The target is the lipid A 3-O-deacylase PagL from Permianibacter aggregans.

Target sequence: MSEICSRTALALLLTLIANSAKAFDSLALTVGNGMNDTLIQSGDISTAHIIGVDGFIESEFPKAIRFLKVDQTFINIHAASAQSRKDTEAYDQLELAAISALWRWRGETAFADAGIGLAYLSEQRFEEVKMGSKANFVLDFALGVQWSANLDISLRYRHYSNGYTESPNPGLDFLVLQTAFHF

Starting binder: DDDELDEEEEEEELEALLSVLERTIEIQERYAESGNGDPEAFAAEVLAASFDYDRRMDAIYAEFAALRRR

Co-folded model of the target and the binder:
């Protein structure tokens, strides 16, 4: 039941993104793995993998921080599914959807991203990690390169937590690779 | 032993990850060569690659779970 609902939710989000493809400036595939205590305190989910799809809309709305001389700003919308390698029958899958403001700094071929947003989780628990809420914040940091005229590749660190608005708040960390196509 | 199985599983997981990235890049390059005519078809191909990767990961997990029960 929950596996079917998980795949259905991801498929619906990806289908919505596909039907709105002209509205997005970029579409991306994201794949990666869970982490333990890398940059921000988190639960240990290093036994999990994650896959997702992102849409980017270049937007002036996130330009609140003028003194940082940001080169680009985006609204990022993403959906993802995480699955545990652990041989348990419970809490081994987690789906999420998120919307973020993203700030990008660019060099000639390289770029760096920082972003913050809101995420909604399908469950309050994944593996041994108990989140206090399904509603969470997401922090997104990335380093990437322009691979070709229409394609960039990036390494991204994503942290999901409730910001101590609920207890417990162990956090979920993922390190992912992303390939983004620019229309 | 368990360490050897963990290493073997990680190698298969990395191979699957690199394979889906390669497939996605091929889809993106083919779409660019076509003149970017059909973004919905492009997104559908990426979706198909995502589901194939997810199935491959499920199969890897099942294989090694069975090996660990021995």
């Amino acid at each position: 039941m929950s596996e079917i609902c998980s795949r259905t939710a991801l498929a619906l989000l990806l289908t919505l993104i596909a039907n709105s493809a002209k509205a997005f400036d970029s579409l991306a595939l994201t794949v990666g793995n869970g982490m333990n205590d890398t940059l921000i305190q988190s639960g240990d989910i290093s036994t999990a993998h994650i896959i997702g799809v992102d849409g980017f809309i270049e937007s002036e709305f996130p330009k609140a921080i003028r003194f940082l001389k940001v080169d680009q700003t985006f609204i990022n919308i993403h959906a993802a599914s995480a699955q545990s390698r652990k041989d348990t029958e419970a809490y081994d899958q987690l789906e999420l959807a998120a919307i973020s403001a993203l700030w990008r700094w660019r060099g000639e071929t390289a770029f760096a991203d920082a972003g913050i947003g809101l995420a909604y989780l399908s469950e309050q628990r994944f593996e041994e990690v108990k989140m206090g809420s399904k509603a969470n914040f997401v922090l997104d940091f990335a380093l990437g390169v322009q691979w070709s005229a229409n394609l960039d590749i990036s390494l991204r660190y994503r942290h999901y937590s409730n910001g101590y608005t609920e207890s417990p708040n162990p956090g979920l960390d993922f390190l992912v690779l992303q390939t983004a196509f620019h229309f | 032993d368990d360490d050897e199985l963990d290493e073997e599983e990680e190698e298969e997981e990395l191979e699957a990850l690199l394979s889906v990235l390669e497939r996605t890049i091929e889809i993106q390059e083919r779409y660019a060569e076509s003149g970017n005519g059909d973004p919905e078809a492009f997104a559908a191909e990426v979706l198909a690659a995502s589901f194939d990767y997810d199935r491959r990961m499920d199969a890897i997990y099942a294989e090694f779970a069975a090996l660990r029960r021995r």

All structures and binding outcomes here come from computation, and none has been measured.

The first variant pairs two substitutions, T24L and P39S. T24, in the binder's first helix, rests on the target's L29, while P39, in its second helix, lies against the target's A21 and F183. According to the prediction, this variant binds far worse than the starting design. It has no reliable modelled pose. Leucine may crowd the strand, or serine may lack proline's rigidity and nonpolar surface, but the two effects cannot be separated.

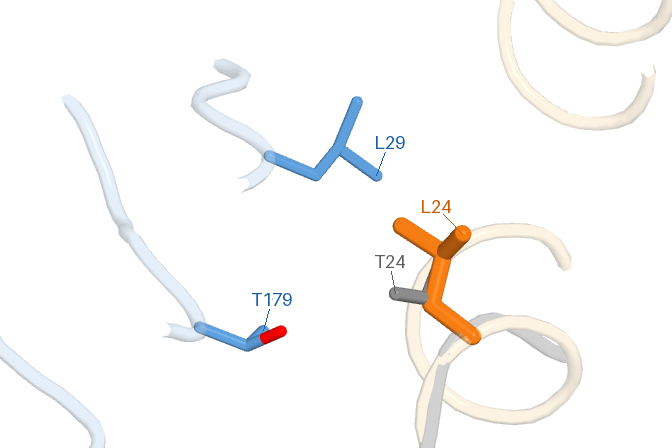
T24L near the target's L29 and T179, overlaid on the earlier design's pose, with the old side chain gray, the new one orange and target residues blue. Throughout, dashed lines are the polar contacts of just the one model drawn; the text counts only contacts that most of the models share.

D54L replaces a second-helix aspartate that forms a salt bridge with the target's R7. The variant is annotated as lowering predicted affinity. Again the binder cannot be placed with confidence. Leucine cannot pair with arginine, so the lost charge may have helped position the starting design.

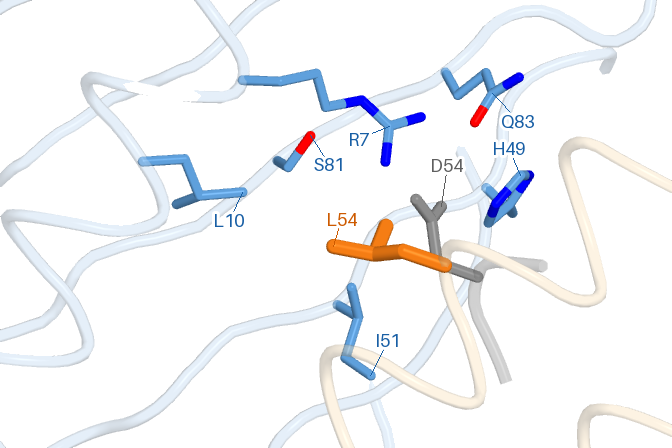
D54L with the target's R7, L10, H49 and Q83.

L17Q changes a first-helix leucine that packs against the target's V31. Introducing it is predicted to raise binding greatly. Glutamine keeps the V31 contact, reaches the target's H49, and hydrogen bonds to N33 and the backbone of G32. Nearby, the binder's E13 gains a hydrogen bond to H49, and its D6 a salt bridge to the target's R85. Glutamine probably suits this spot because its stem covers nonpolar surface while its amide finds polar partners. L17Q is carried forward.

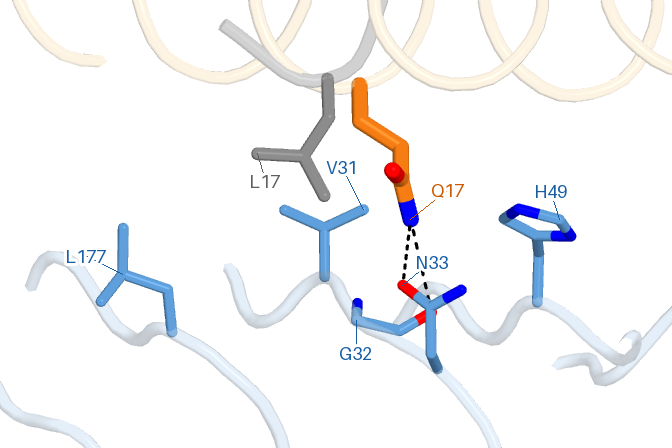
L17Q with the target's V31, G32, N33 and H49.

P39L removes the proline at the start of the second helix, which now touches the target's A21, K22 and F183. The binder ends up with far worse predicted binding than the best design so far. Leucine still meets A21 and F183 but loses K22, and the binder's D6 loses its salt bridge. Since a nonpolar replacement is not enough, proline's compact shape or its constraint on the backbone probably matters.

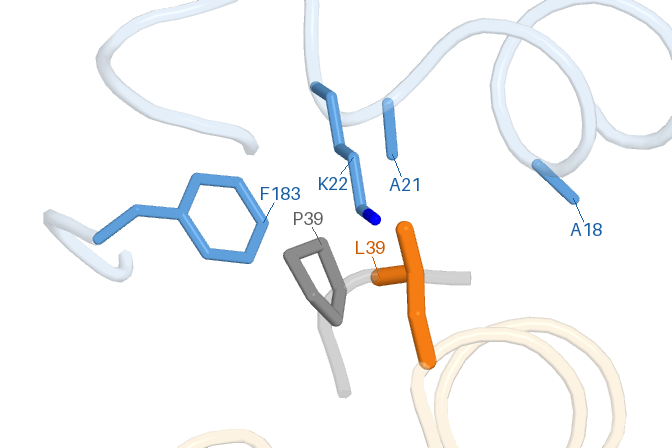
P39L with the target's A21, K22 and F183.

Next come Y31F and G37R. The first-helix Y31 packs on the target's F181, and G37, in the connecting loop, has no consistent contact. Swap in both and the design is expected to be a stronger binder. Phenylalanine keeps the F181 contact, while arginine hydrogen bonds to the target's N150 and lies against F181 and F183. Arginine's long chain and flat tip suit aromatic surfaces, which may explain the gain, though neither substitution is tested alone. Both join Q17 in the best design so far.

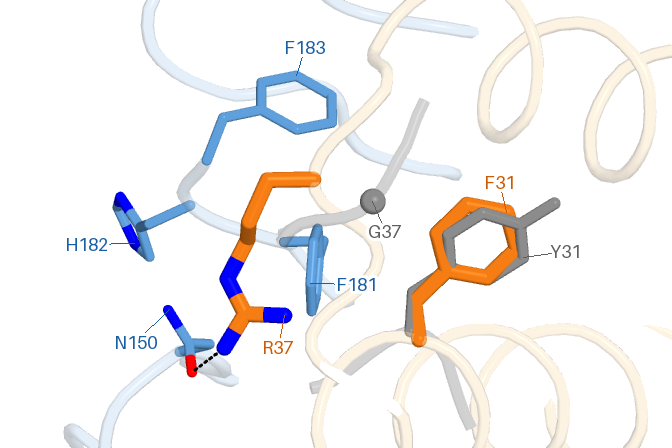
G37R and Y31F with the target's N150, F181 and F183.

V46I enlarges a second-helix valine that sits on the target's L29. According to the prediction, the variant binds about as well as the best design so far. Isoleucine meets the same leucine, so the extra carbon seems to fit without adding much. V46 stays.

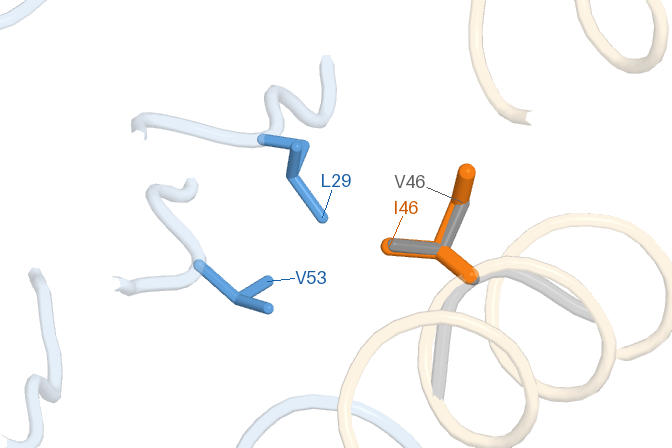
V46I with the target's L29 and V53.

A32E alters a first-helix alanine that only grazes the target's N150 and F181. It is annotated as preserving predicted affinity. Glutamate packs on N150 and hydrogen bonds to the target's S148 and the backbone of A149 and N150. These bonds may merely replace bonds to water, and the substitution is not kept.

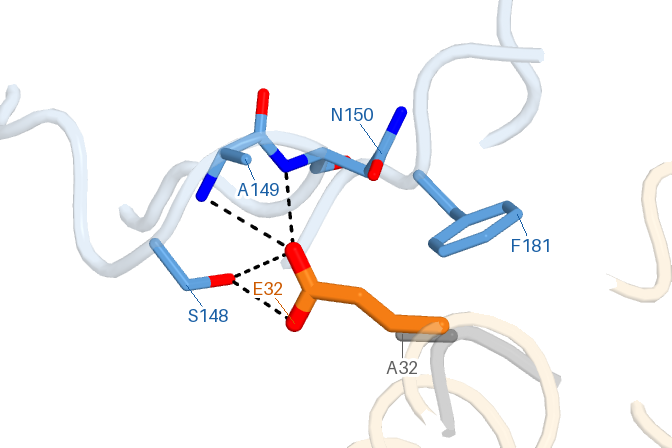
A32E with the target's S148, A149, N150 and F181.

L21Q and A32L come together. The first-helix L21 packs against the target's V31 and L177, and A32 lightly brushes N150 and F181. Introducing the pair is predicted to lower binding. Leucine at 32 rests on N150 and F181. Glutamine keeps V31 and hydrogen bonds to the target's T179 and the backbone of L177, but the binder's T24 and I25 lose contact with T179, and its Q28 loses a backbone bond there. A polar group may be disruptive in this greasy patch, although A32L could also be responsible.

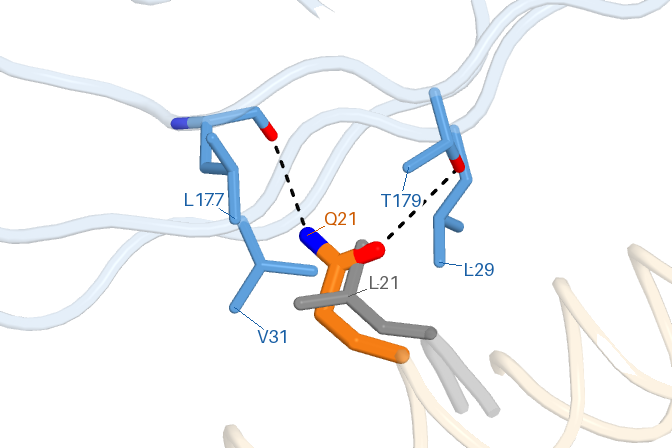
L21Q with the target's L29, V31, L177 and T179.

E40Q accompanies V46I, both in the second helix. E40 forms a salt bridge with the target's K22, and V46 contacts L29. In the model, the binder ends up binding about as well as before. Glutamine still lies against K22 and isoleucine against L29, suggesting that this salt bridge contributes little. Neither is retained.

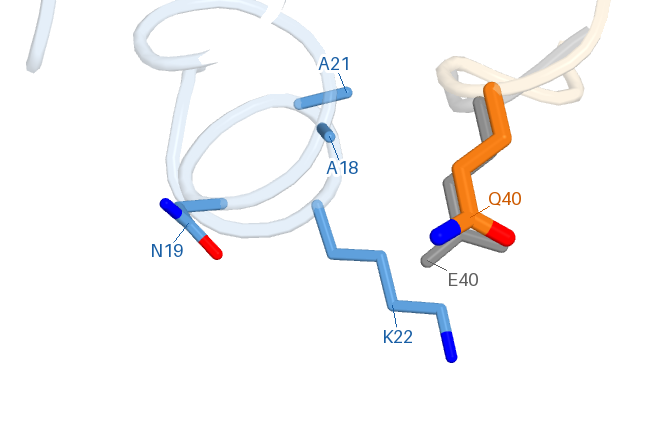
E40Q with the target's A18, N19, A21 and K22.

A32E returns with S50A. A32 skims the target's N150 and F181, while the second-helix S50 is just within reach of L14, L29, I51 and V53. Swap these in and predicted binding stays near that of the best design so far, which stands. Glutamate repeats its hydrogen bonds, and alanine makes only faint contacts, so neither position appears to carry much of the interface.

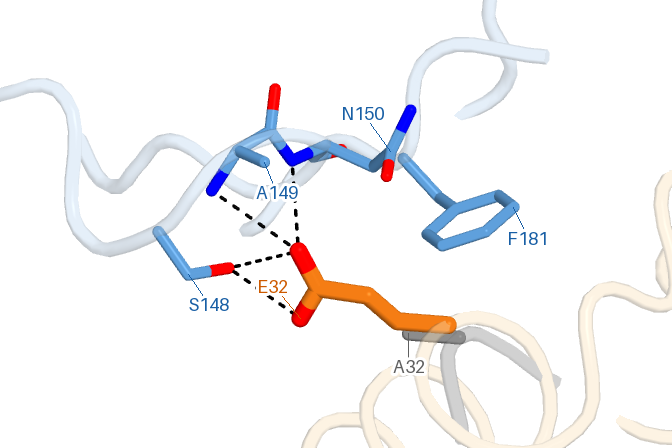
A32E with the target's S148, A149, N150 and F181.

Another variant combines E9Q with S50A. The first-helix E9 lies against the target's R85, and S50 borders the nonpolar patch around L29. According to the prediction, it binds no differently, and it is set aside. Glutamine keeps the R85 contact, and alanine grazes L29 and I51. The charge at 9 is probably dispensable because the binder's D6, E10 and E13 already pair with R85.

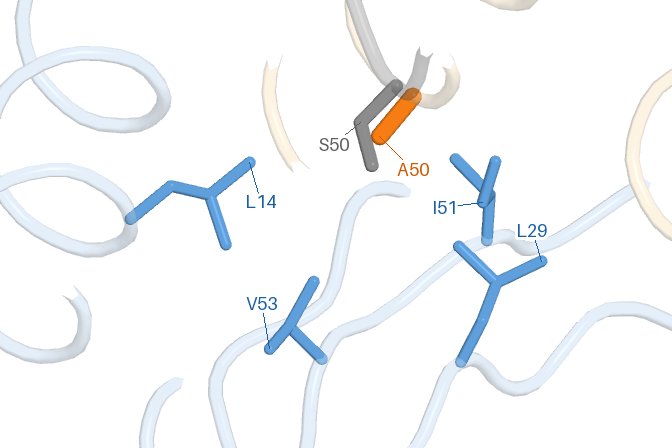
S50A with the target's L14, L29, I51 and V53.

F51L and E63R both alter the second helix, where F51 packs on the target's A11 and E63 has no regular partner. The variant is annotated as leaving predicted affinity about the same, and is not adopted. Leucine contacts the target's L10 instead, and arginine finds no lasting contact. One nonpolar contact with the target's helix apparently stands in for another.

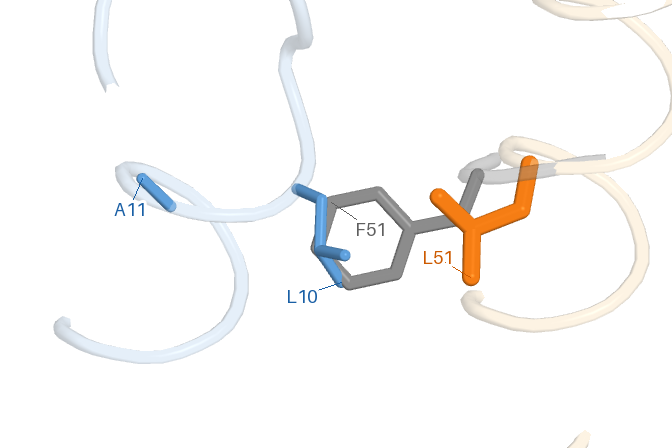
F51L with the target's L10 and A11.

Q28A is combined with S50A. The first-helix Q28 packs on the target's L151, T179 and F181 and hydrogen bonds to both the side chain and backbone of T179, whereas S50 makes only glancing contacts. Introducing the pair should leave predicted binding intact. Alanine at 28 retains L151 and F181, and position 50 remains marginal. The T179 hydrogen bonds thus seem less important than they look. The best design so far is unchanged.

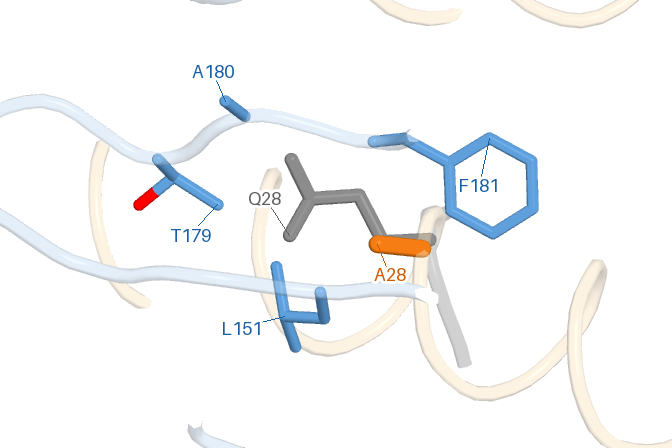
Q28A with the target's L151, T179, A180 and F181.

E40M replaces the glutamate paired with the target's K22. The binder ends up with much the same predicted binding, so E40 stays. Methionine lies on the target's A18 and N19 instead. Together with the glutamine variant, this suggests that position 40 needs no charge.

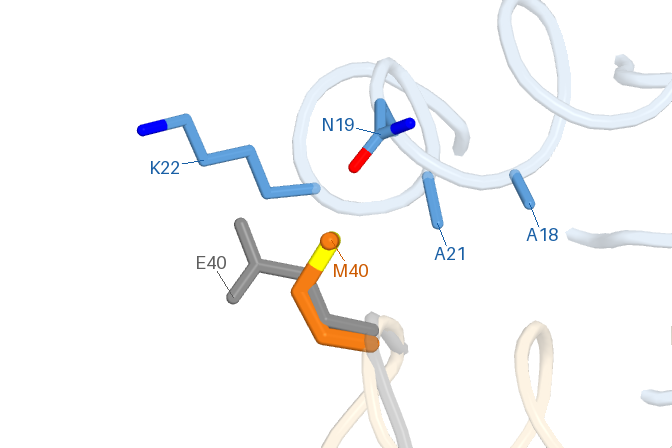
E40M with the target's A18, N19, A21 and K22.

Q28A now appears with L47I. Q28 bonds to the target's T179, and the second-helix L47 rests on the target's L14. Swap in both and the design is expected to bind much like the best design so far. Alanine again keeps L151 and F181, while isoleucine touches L14 and A18. The preserved nonpolar packing probably suffices, but neither substitution is carried forward.

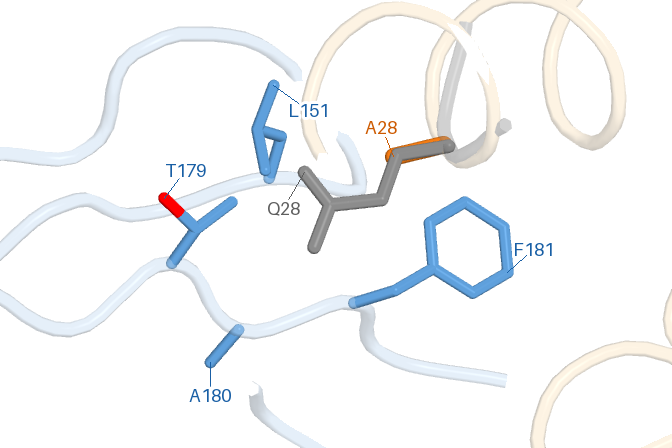
Q28A with the target's L151, T179, A180 and F181.

E10D and F31L shrink two first-helix residues: E10 forms a salt bridge with the target's R85, and F31 packs on F181. According to the prediction, this variant binds worse. Aspartate keeps its bridge, but leucine scarcely reaches F181. The binder's R37 also loses F181, and its D6 loses R85. Weaker packing around F181 is a plausible cause, though E10D may contribute.

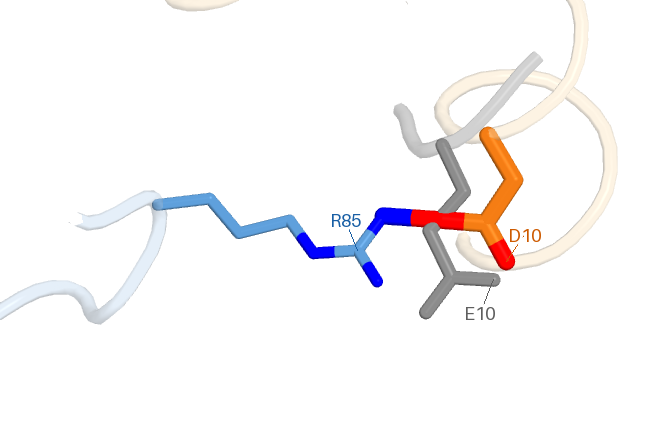
E10D with the target's R85.

E13D shortens a first-helix glutamate that forms a salt bridge with the target's R85 while packing on and hydrogen bonding to H49. It is annotated as lowering predicted affinity. Aspartate keeps R85 but loses H49, and the binder's Q17 and D6 lose their bonds to the target's G32 and R85, respectively. With the charge unchanged, glutamate's extra reach is the likely difference.

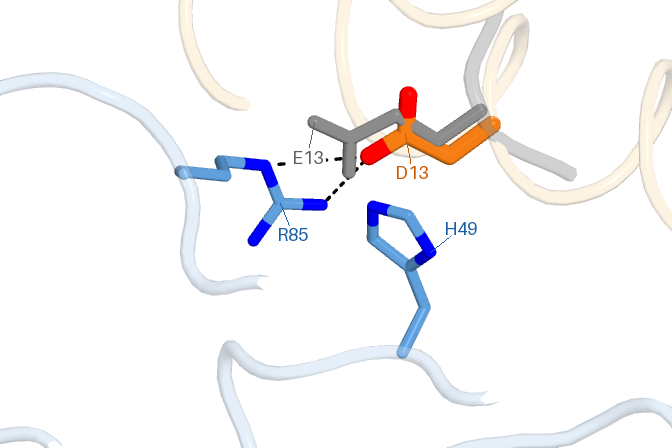
E13D with the target's H49 and R85.

S50A is tried alone, replacing the serine that skirts the target's L14, L29, I51 and V53. Introducing it is predicted to leave binding about the same, and it is not kept. Alanine just brushes L29 and I51, so the hydroxyl appears to matter little.

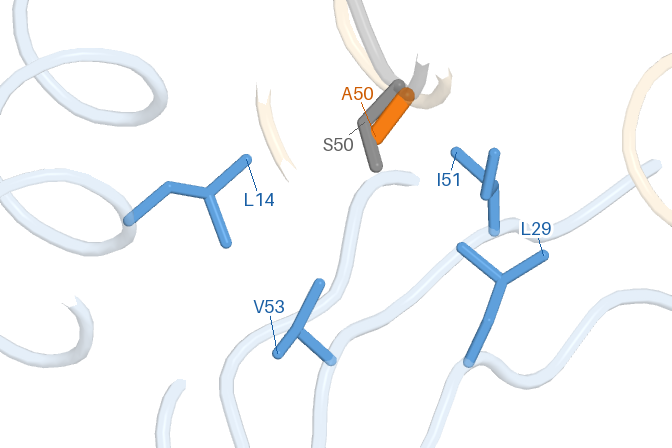
S50A with the target's L14, L29, I51 and V53.

The best design overall carries L17Q, Y31F and G37R. It has a confidently modelled interface and is predicted to bind far better than the start.

Final binder: DDDELDEEEEEEELEAQLSVLERTIEIQERFAESGNRDPEAFAAEVLAASFDYDRRMDAIYAEFAALRRR

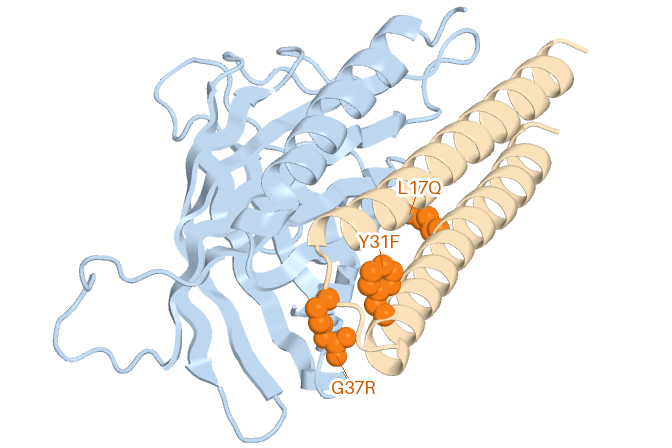
The whole final complex, with the target pale blue, the binder pale orange and the side chains that differ from the start as orange spheres.

The predictions favor a binder with nonpolar packing across the target's strands and helix, bordered by polar groups of the right length. The clearest preferences are glutamine at binder position 17, facing the target's G32, N33 and H49, and glutamate at 13, spanning H49 and R85. Around the target's F181 and F183, they favor proline at 39 and the combination of phenylalanine at 31 with arginine at 37. Leucine at 21 and threonine at 24 are the safer choices over the target's L29, V31 and L177, though both were changed only in paired variants.

The substitutions to avoid are those that replace P39, shorten E13 or put leucine at 54, although the final model shows D54 against the target's L10 and no longer paired with R7. Binder positions 9, 28, 40, 46, 47, 50, 51 and 63 tolerate the replacements tried, and added hydrogen bonds from position 32 bring no predicted gain.